Mutating an antibody Fv against a putative response regulator

The starting design was an antibody Fv whose loops lay across helices and strands of its target, a putative response regulator. No design was made or assayed, so all structures and binding effects are predictions.

Target sequence: MSAVVASRQQILLVDDEEDALVELAESLGNEGFVCFCATSVTDALQELTLHPDIGLVITDLRMPEESGISLIKRLREHTSRQHLPVIVMSGHAEMDDVSDMLRLQVLDLFRKPIYLVRLIDTLNNLFPRA

Starting design: VH: QVQLQESGPGLVKPSETLSLTCTVSGFSISIGLWHWVRQAPGKGLEWLGVISNQGITNYNTPFTSRLTISVDTSKNQFSLKLSSVTAADTAVYYCARQFTPSNIHWGQGTLVTVSS VL: EIVLTQSPDFQSVTPKEKVTITCRASQSVNSYLHWYQQKPDQSPKLLIKHASTLESGIPSRFSGSGSGTDFTLTINSLEAEDAATYYCQQAYDYPATFGQGTKLEIK

In silico complex, binder last:
């Protein structure tokens, strides 16, 4: 059996800063999550196409060429991905907390610097171990 | 700075198992997707399969019964085993790291010859 | 499985001329098609990602276009170092597949 979907939730991590992706992917991987990495919106959409079992996107807002907001809008306009949960990472008040979260159906917002223990606790509550 | 190095026997007898290891330096194997691709002499590239950072695999259809890809995080290595080989399995074998869909790093490749 | 068919299989080209290589997919791959260059005894080298995005460090004489099923790699002023085999590769669905290759030689 090559497909082991039962390990833990598959998560797409989106951030143009590669070092940040590596740290986050390693931390979440140590908790048993399956992590896919993207440094752009185009890479993110490609990963989502190739890996339909991805059940959460964690995205930074500031990225070259297209923002994390643009990614979320494209997901919400997609017939099969419009309900995909999204967590946003933000360095500043780049996003109005309540209005933008409601409009884009963002699951949670984490302000940078990210406290990994709190993020992991949030993920464990959202996606408990079987 | 990422380096991938394929290693294993360069000669394998028909009907035996071809076994290769890709040793990764400069990057943790617990992150990303890890591919095997081969190229028979004078032929094009053929994707064999991929393994995820948590051991989820996807194999090219002709190989599903003969191919095993595995990962050893303690050694920062991933491996390929191809059983019941024939002369048609003679090829240069490449390992490759996918950090993102557009960030792919290839190993140098290693020739494996299947011959009596 | 998505089949990629390149054209031509082989082309001998005069330096400084424009070269066009096509790749046709058996079904839509959206824009998830990549172009690789491979020189003898070397690993494949990514040139163009996502149909039209030039990889960092690749000369601007290379360009890509297309979406869906029909894709084109263009070399606008061929240089001697461009003699190589070129492969398209789709990343829309598993298994990942490559075109059969297009070999370019310099006259």
């Amino acid at each position: 059996m090559s497909a082991v979907v039962a390990s833990r939730q598959q998560i797409l991590l989106v951030d143009d800063e590669e070092d940040a992706l590596v740290e986050l992917a390693e931390s979440l991987g140590n908790e048993g999550f399956v992590c896919f990495c993207a440094t752009s919106v185009t890479d993110a959409l490609q990963e989502l196409t190739l890996h339909p079992d991805i059940g959460l996107v964690i995205t930074d807002l500031r990225m070259p060429e297209e923002s994390g907001i643009s990614l979320i809008k494209r997901l919400r306009e997609h017939t099969s991905r419009q309900h995909l949960p999204v967590i946003v990472m933000s360095g500043h008040a780049e996003m109005d907390d309540v209005s933008d979260m409601l409009r884009l159906q963002v699951l949670d917002l984490f302000r940078k610097p990210i406290y990994l223990v709190r993020l992991i606790d949030t993920l464990n509550n959202l996606f408990p171990r079987a | 700075q990422v380096q991938l190095q394929e290693s294993g026997p360069g000669l394998v007898k028909p009907s035996e198992t071809l076994s290769l290891t890709c040793t990764v330096s400069g990057f943790s194997i617990s992150i990303g997707l890890w591919h095997w691709v081969r190229q028979a002499p004078g032929k094009g590239l053929e994707w064999l399969g991929v393994i995820s950072n948590q051991g989820i695999t996807n194999y090219n259809t002709p190989f599903t019964s003969r191919l095993t890809i595995s990962v050893d995080t303690s050694k920062n290595q991933f491996s390929l085993k191809l059983s019941s080989v024939t002369a048609a399995d003679t090829a240069v074998y490449y390992c490759a790291r996918q950090f993102t869909p557009s960030n792919i790093h290839w190993g140098q490749g290693t020739l494996v010859t299947v011959s009596s | 499985e998505i089949v990629l068919t390149q054209s031509p299989d082989f082309q001998s080209v005069t330096p400084k001329e424009k070269v066009t290589i096509t790749c046709r997919a058996s079904q839509s791959v959206n824009s998830y098609l990549h172009w690789y260059q491979q020189k003898p005894d070397q690993s494949p080298k990514l040139l163009i990602k996502h149909a039209s995005t030039l990889e960092s460090g690749i000369p601007s004489r290379f360009s890509g276009s297309g979406s869906g099923t029909d894709f084109t790699l263009t070399i606008n002023s061929l240089e001697a170092e461009d003699a190589a085999t070129y492969y398209c590769q789709q990343a829309y669905d598993y298994p990942a597949t490559f075109g059969q290759g297009t070999k370019l030689e310099i006259k």

Numbering is sequential within each chain; antibody residues are marked heavy or light, and all others are the target's. CDR-H3 sat centrally, with heavy Phe99 against Glu18, Leu21, Val22 and Cys37, and heavy Thr100 and heavy Ser102 hydrogen-bonded to Asp43. The other heavy loops covered the Val22 helix and Val34 strand, while the light chain met the stretch from Thr42 to His51.

1. Light p.Ala91Tyr replaced a CDR-L3 alanine that grazed Gln46 and Leu50. Predicted binding was reduced. The tyrosine lay against Gln46 and bonded to it through its backbone, but heavy Pro101 lost Gln46 and heavy Gln98 lost its hydrogen bond to Glu47, suggesting crowding.

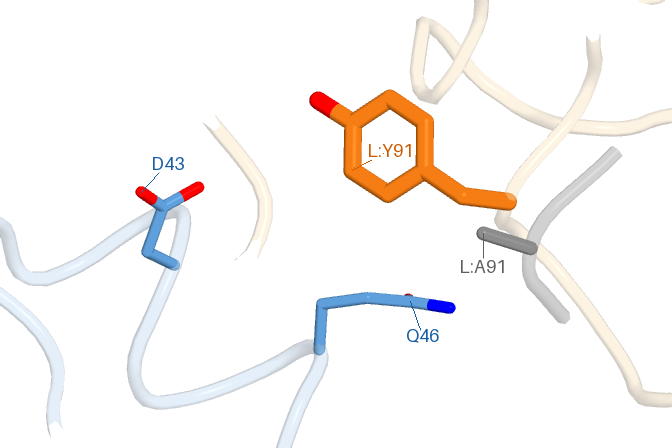
Light p.Ala91Tyr is shown with the old side chain gray, the new one orange, and target Asp43 and Gln46 blue. These views use one predicted model apiece and draw its polar contacts as dashes; only those that persist from model to model count as bonds in the text.

2. Light p.Tyr94Val removed a CDR-L3 tyrosine that rested on Leu50 and His51 and hydrogen-bonded to the latter. The mutant was far less likely to bind, by the model. No reliable pose emerged; valine presumably lacked the necessary reach and hydroxyl.

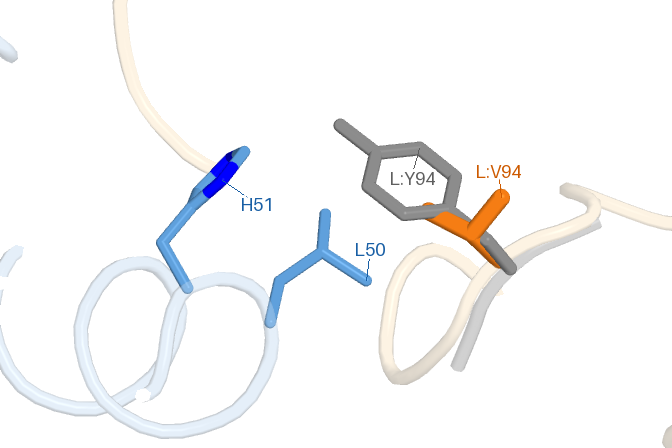
Light p.Tyr94Val is overlaid on the earlier pose, with target Leu50 and His51.

3. Heavy p.Ser102His changed the CDR-H3 serine that held Asp43 through both side chain and backbone. It was predicted to impair binding severely. The complex could not be placed confidently, perhaps because a ring fitted poorly where a small hydroxyl had met the carboxylate.

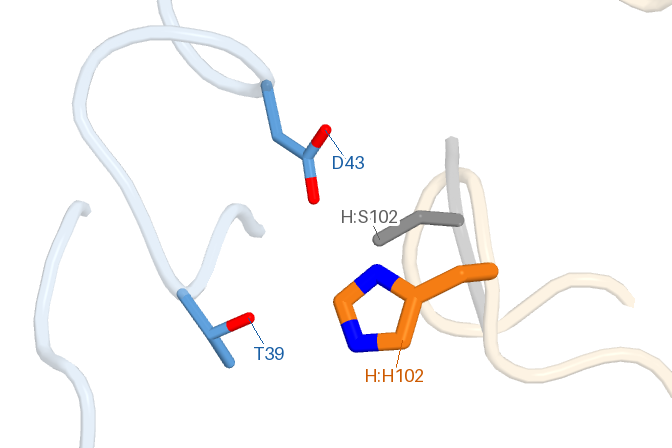
Heavy p.Ser102His appears with target Thr39 and Asp43.

4. Light p.Tyr32Arg/p.Ala91Val altered the CDR-L1 tyrosine lying on Gln46 and Thr49, and the alanine near Gln46 and Leu50. Predicted binding was greatly reduced, and the pose became uncertain. Either losing the aromatic face or adding a branched side chain could have been responsible.

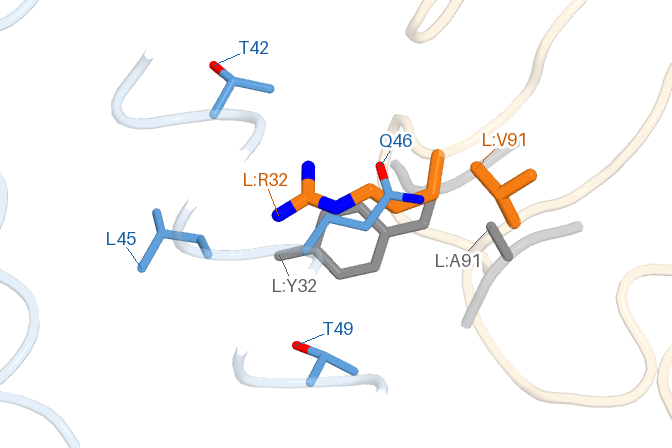
Light p.Tyr32Arg/p.Ala91Val appears with target Thr42, Leu45, Gln46 and Thr49.

5. Light p.Tyr92Ser shortened a CDR-L3 residue that leaned on Thr49. It was predicted to improve binding and was carried forward. Serine only brushed Thr49 and Leu50, and heavy Asn103 lost its hydrogen bond to Glu18, so the contacts did not explain the gain.

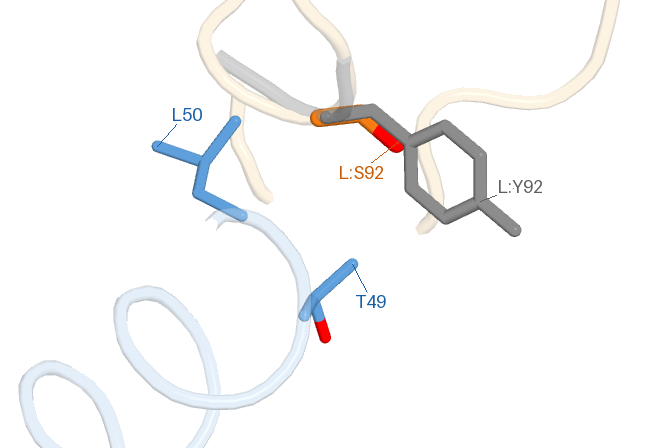
Light p.Tyr92Ser is drawn with target Thr49 and Leu50.

6. Heavy p.Ser28Gly removed a CDR-H1 side chain in marginal contact with Glu26. Relative to the best design so far, predicted binding was reduced. Glycine made no lasting contact and may have loosened the loop.

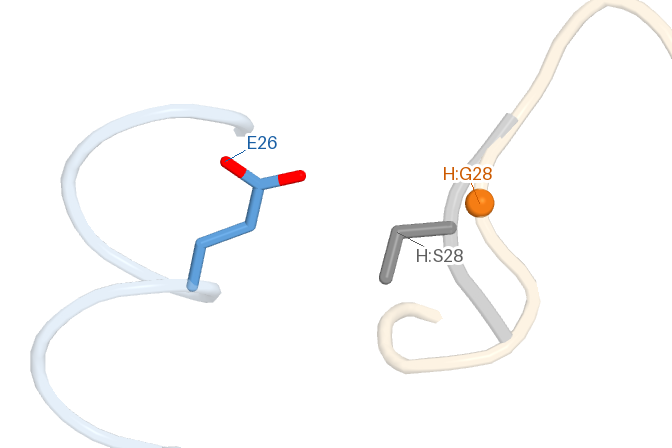
Heavy p.Ser28Gly is drawn with target Glu26.

7. Heavy p.Pro101Arg/light p.Tyr94His replaced the CDR-H3 proline seated on Asp43, Gln46 and Glu47, and the tyrosine at Leu50 and His51. The pair was predicted to diminish binding sharply and gave no dependable pose. Although arginine could complement the nearby acids, losing proline's rigidity or tyrosine's reach may have mattered more.

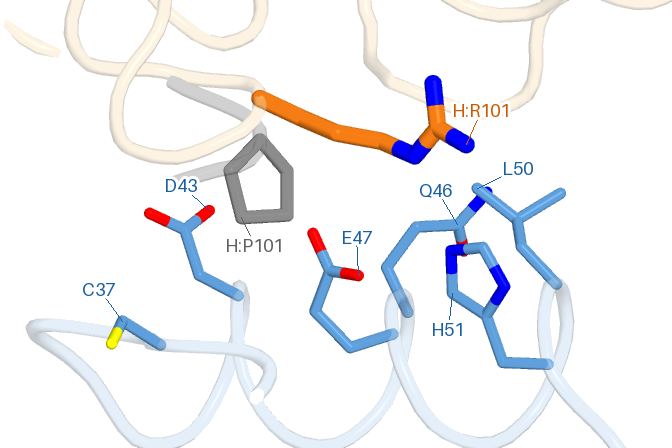
Heavy p.Pro101Arg is shown among target residues including Asp43, Gln46 and Glu47.

8. Heavy p.Asn53Gln/p.Ser102Arg lengthened a CDR-H2 asparagine skimming Gly29 and Phe33, and the serine bonded to Asp43. By the model, binding became much less likely. Glutamine bonded to the Phe33 backbone and arginine formed a salt bridge with Asp43, but heavy Gln54 and heavy Gln98 lost hydrogen bonds. One or both longer side chains probably displaced their neighbours.

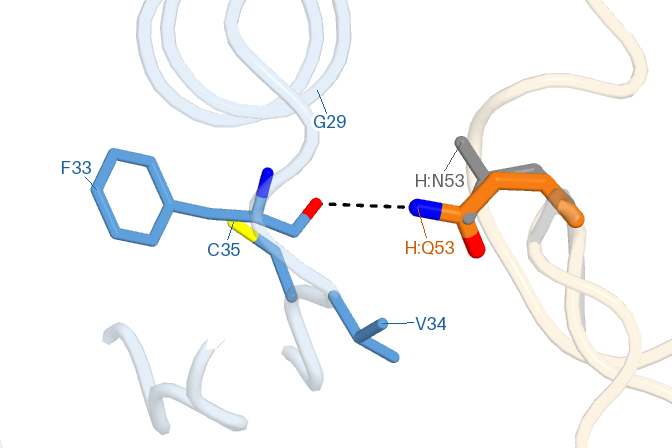
Heavy p.Asn53Gln appears with target Gly29, Phe33, Val34 and Cys35.

9. Heavy p.Pro101Ile/light p.Tyr94Leu placed branched aliphatic residues where proline had met Asp43, Gln46 and Glu47, and tyrosine Leu50 and His51. Predicted binding was strongly reduced, with no convincing pose. Hydrophobicity alone apparently could not stand in for both residues.

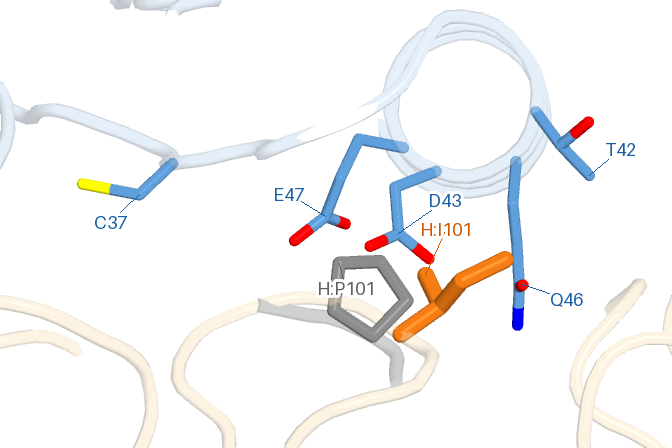
Heavy p.Pro101Ile is overlaid on the earlier pose, with target residues including Asp43, Gln46 and Glu47.

10. Light p.Tyr32Trp/p.Ala96Phe enlarged the tyrosine then resting on Gln46 and a CDR-L3 alanine without stable target contact. Together they were predicted to boost binding, and both were kept. Tryptophan spanned Thr42, Asp43 and Gln46, hydrogen-bonding to the last, while phenylalanine reached Leu50. The broader aromatic packing seemingly outweighed hydrogen bonds lost by heavy Gln98 and light His50, though neither mutation was examined alone.

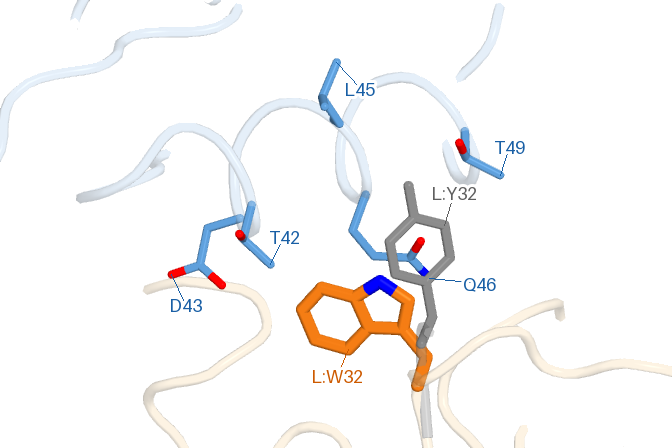
Light p.Tyr32Trp is shown among target residues including Thr42, Asp43 and Gln46.

11. Light p.Tyr94Lys exchanged the ring against Leu50 and His51 for a flexible, charged chain. This was predicted to impair binding greatly. Lysine scarcely reached either residue, again suggesting that the site depended on tyrosine's packing and hydrogen bond.

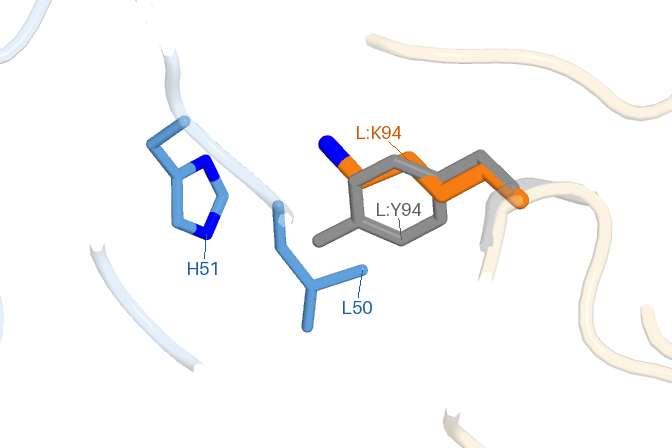
Light p.Tyr94Lys is drawn with target Leu50 and His51.

12. Heavy p.Ser30Phe replaced a CDR-H1 serine that lightly touched Glu26. The mutant was more likely to bind, by the model, and became the best design so far. Phenylalanine covered Gly29 and Asn30, and heavy Ser28 settled against Glu26. Lacking a side chain, Gly29 plausibly offered an open helix surface for the ring.

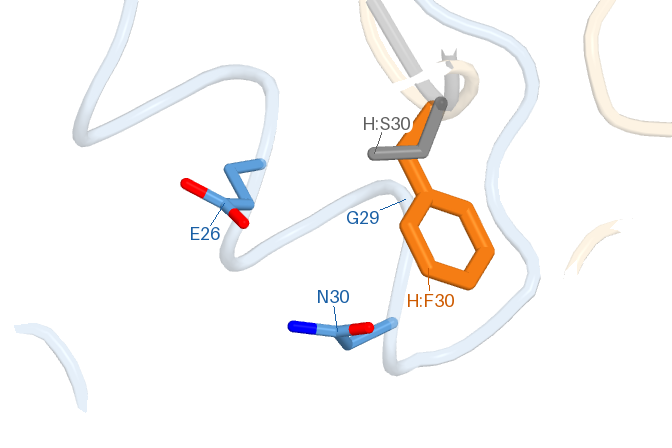
Heavy p.Ser30Phe appears with target Glu26, Gly29 and Asn30.

13. Heavy p.Gly32Met added a side chain where CDR-H1 passed close to Cys35. Predicted binding was reduced. Methionine found no consistent partner, while heavy Ser28 slipped from Glu26 and heavy Phe30 from Asn30, so the glycine may have supported the loop's shape.

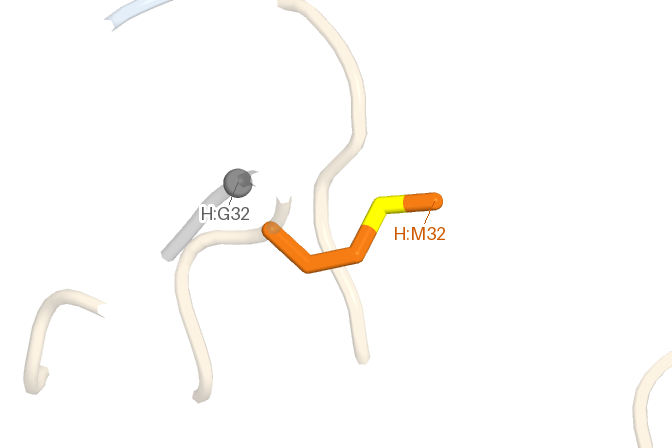
Heavy p.Gly32Met is shown with no target residue near enough to draw.

14. Heavy p.Asn53Arg changed the asparagine that by then hydrogen-bonded to the Phe33 backbone. It was predicted to diminish binding substantially. Arginine bonded to the Gly29 backbone instead, and packing against target Glu26 and Gly32 was lost elsewhere. It was probably too long for this site.

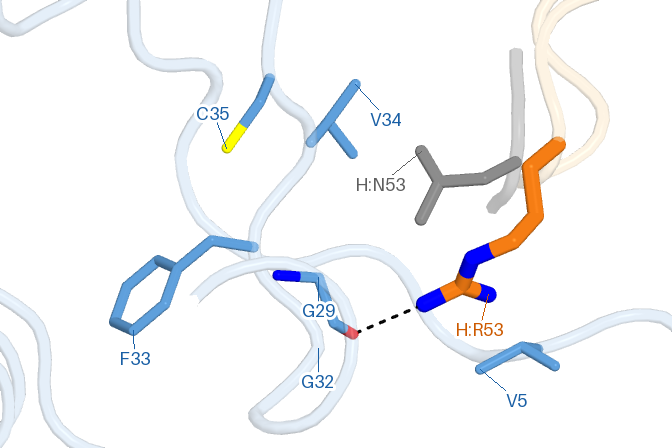
Heavy p.Asn53Arg is shown among target residues including Gly29, Gly32 and Phe33.

15. Heavy p.Ile56Met/p.Pro101Tyr altered a CDR-H2 isoleucine on Gln10 and Val34, and the proline on Asp43, Gln46 and Glu47. The mutant was far less likely to bind, by the model. Methionine kept the same partners, whereas tyrosine shifted to Gln46 and Leu50, and heavy Thr100 lost its bond to Asp43. This pointed towards a disturbed CDR-H3, although the mutations were not separated.

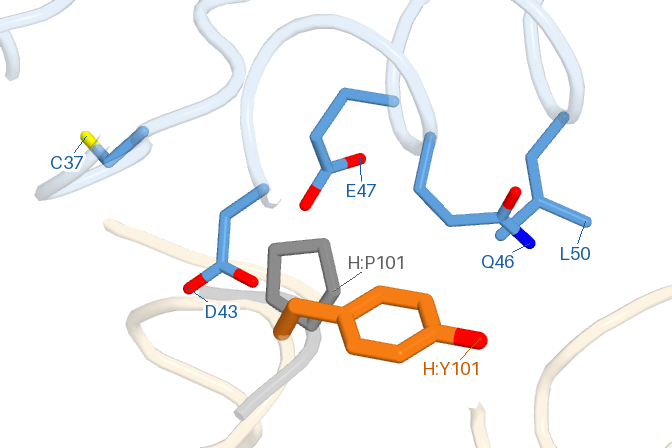
Heavy p.Pro101Tyr appears with target residues including Asp43, Gln46 and Leu50.

The best design overall combined heavy p.Ser30Phe with light p.Tyr32Trp/p.Tyr92Ser/p.Ala96Phe. Its predicted binding was greatly improved over the start, and its interface was modelled confidently.

Final design: VH: QVQLQESGPGLVKPSETLSLTCTVSGFSIFIGLWHWVRQAPGKGLEWLGVISNQGITNYNTPFTSRLTISVDTSKNQFSLKLSSVTAADTAVYYCARQFTPSNIHWGQGTLVTVSS VL: EIVLTQSPDFQSVTPKEKVTITCRASQSVNSWLHWYQQKPDQSPKLLIKHASTLESGIPSRFSGSGSGTDFTLTINSLEAEDAATYYCQQASDYPFTFGQGTKLEIK

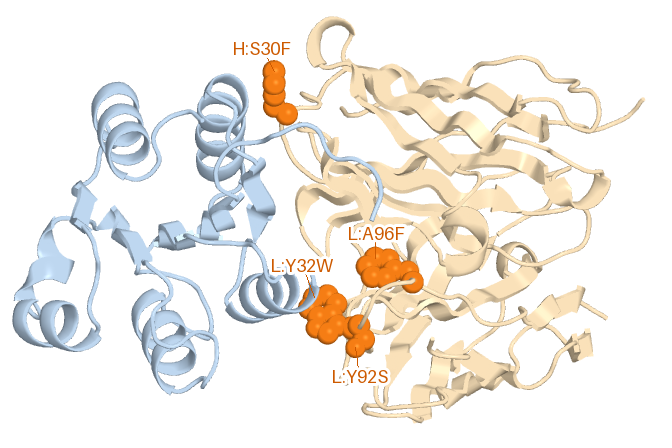
The whole final complex is shown with the target pale blue, the antibody pale orange and the changed side chains as orange spheres.

The predictions favored a binder centred on an intact CDR-H3: aromatic heavy Phe99 on the Leu21 and Val22 patch, rigid heavy Pro101, and the small hydroxyl residues heavy Thr100 and heavy Ser102 at Asp43. Around this they favored aromatics, with heavy Phe30 over Gly29, light Tyr94 at Leu50 and His51, and light Trp32 paired with light Phe96 along the Gln46 helix. Small residues were preferred at heavy Ser28, heavy Gly32, heavy Asn53, light Ala91 and light Ser92. The changes to avoid, by the model, were replacing light Tyr94, enlarging those small residues, and introducing long cationic side chains, even opposite acidic residues.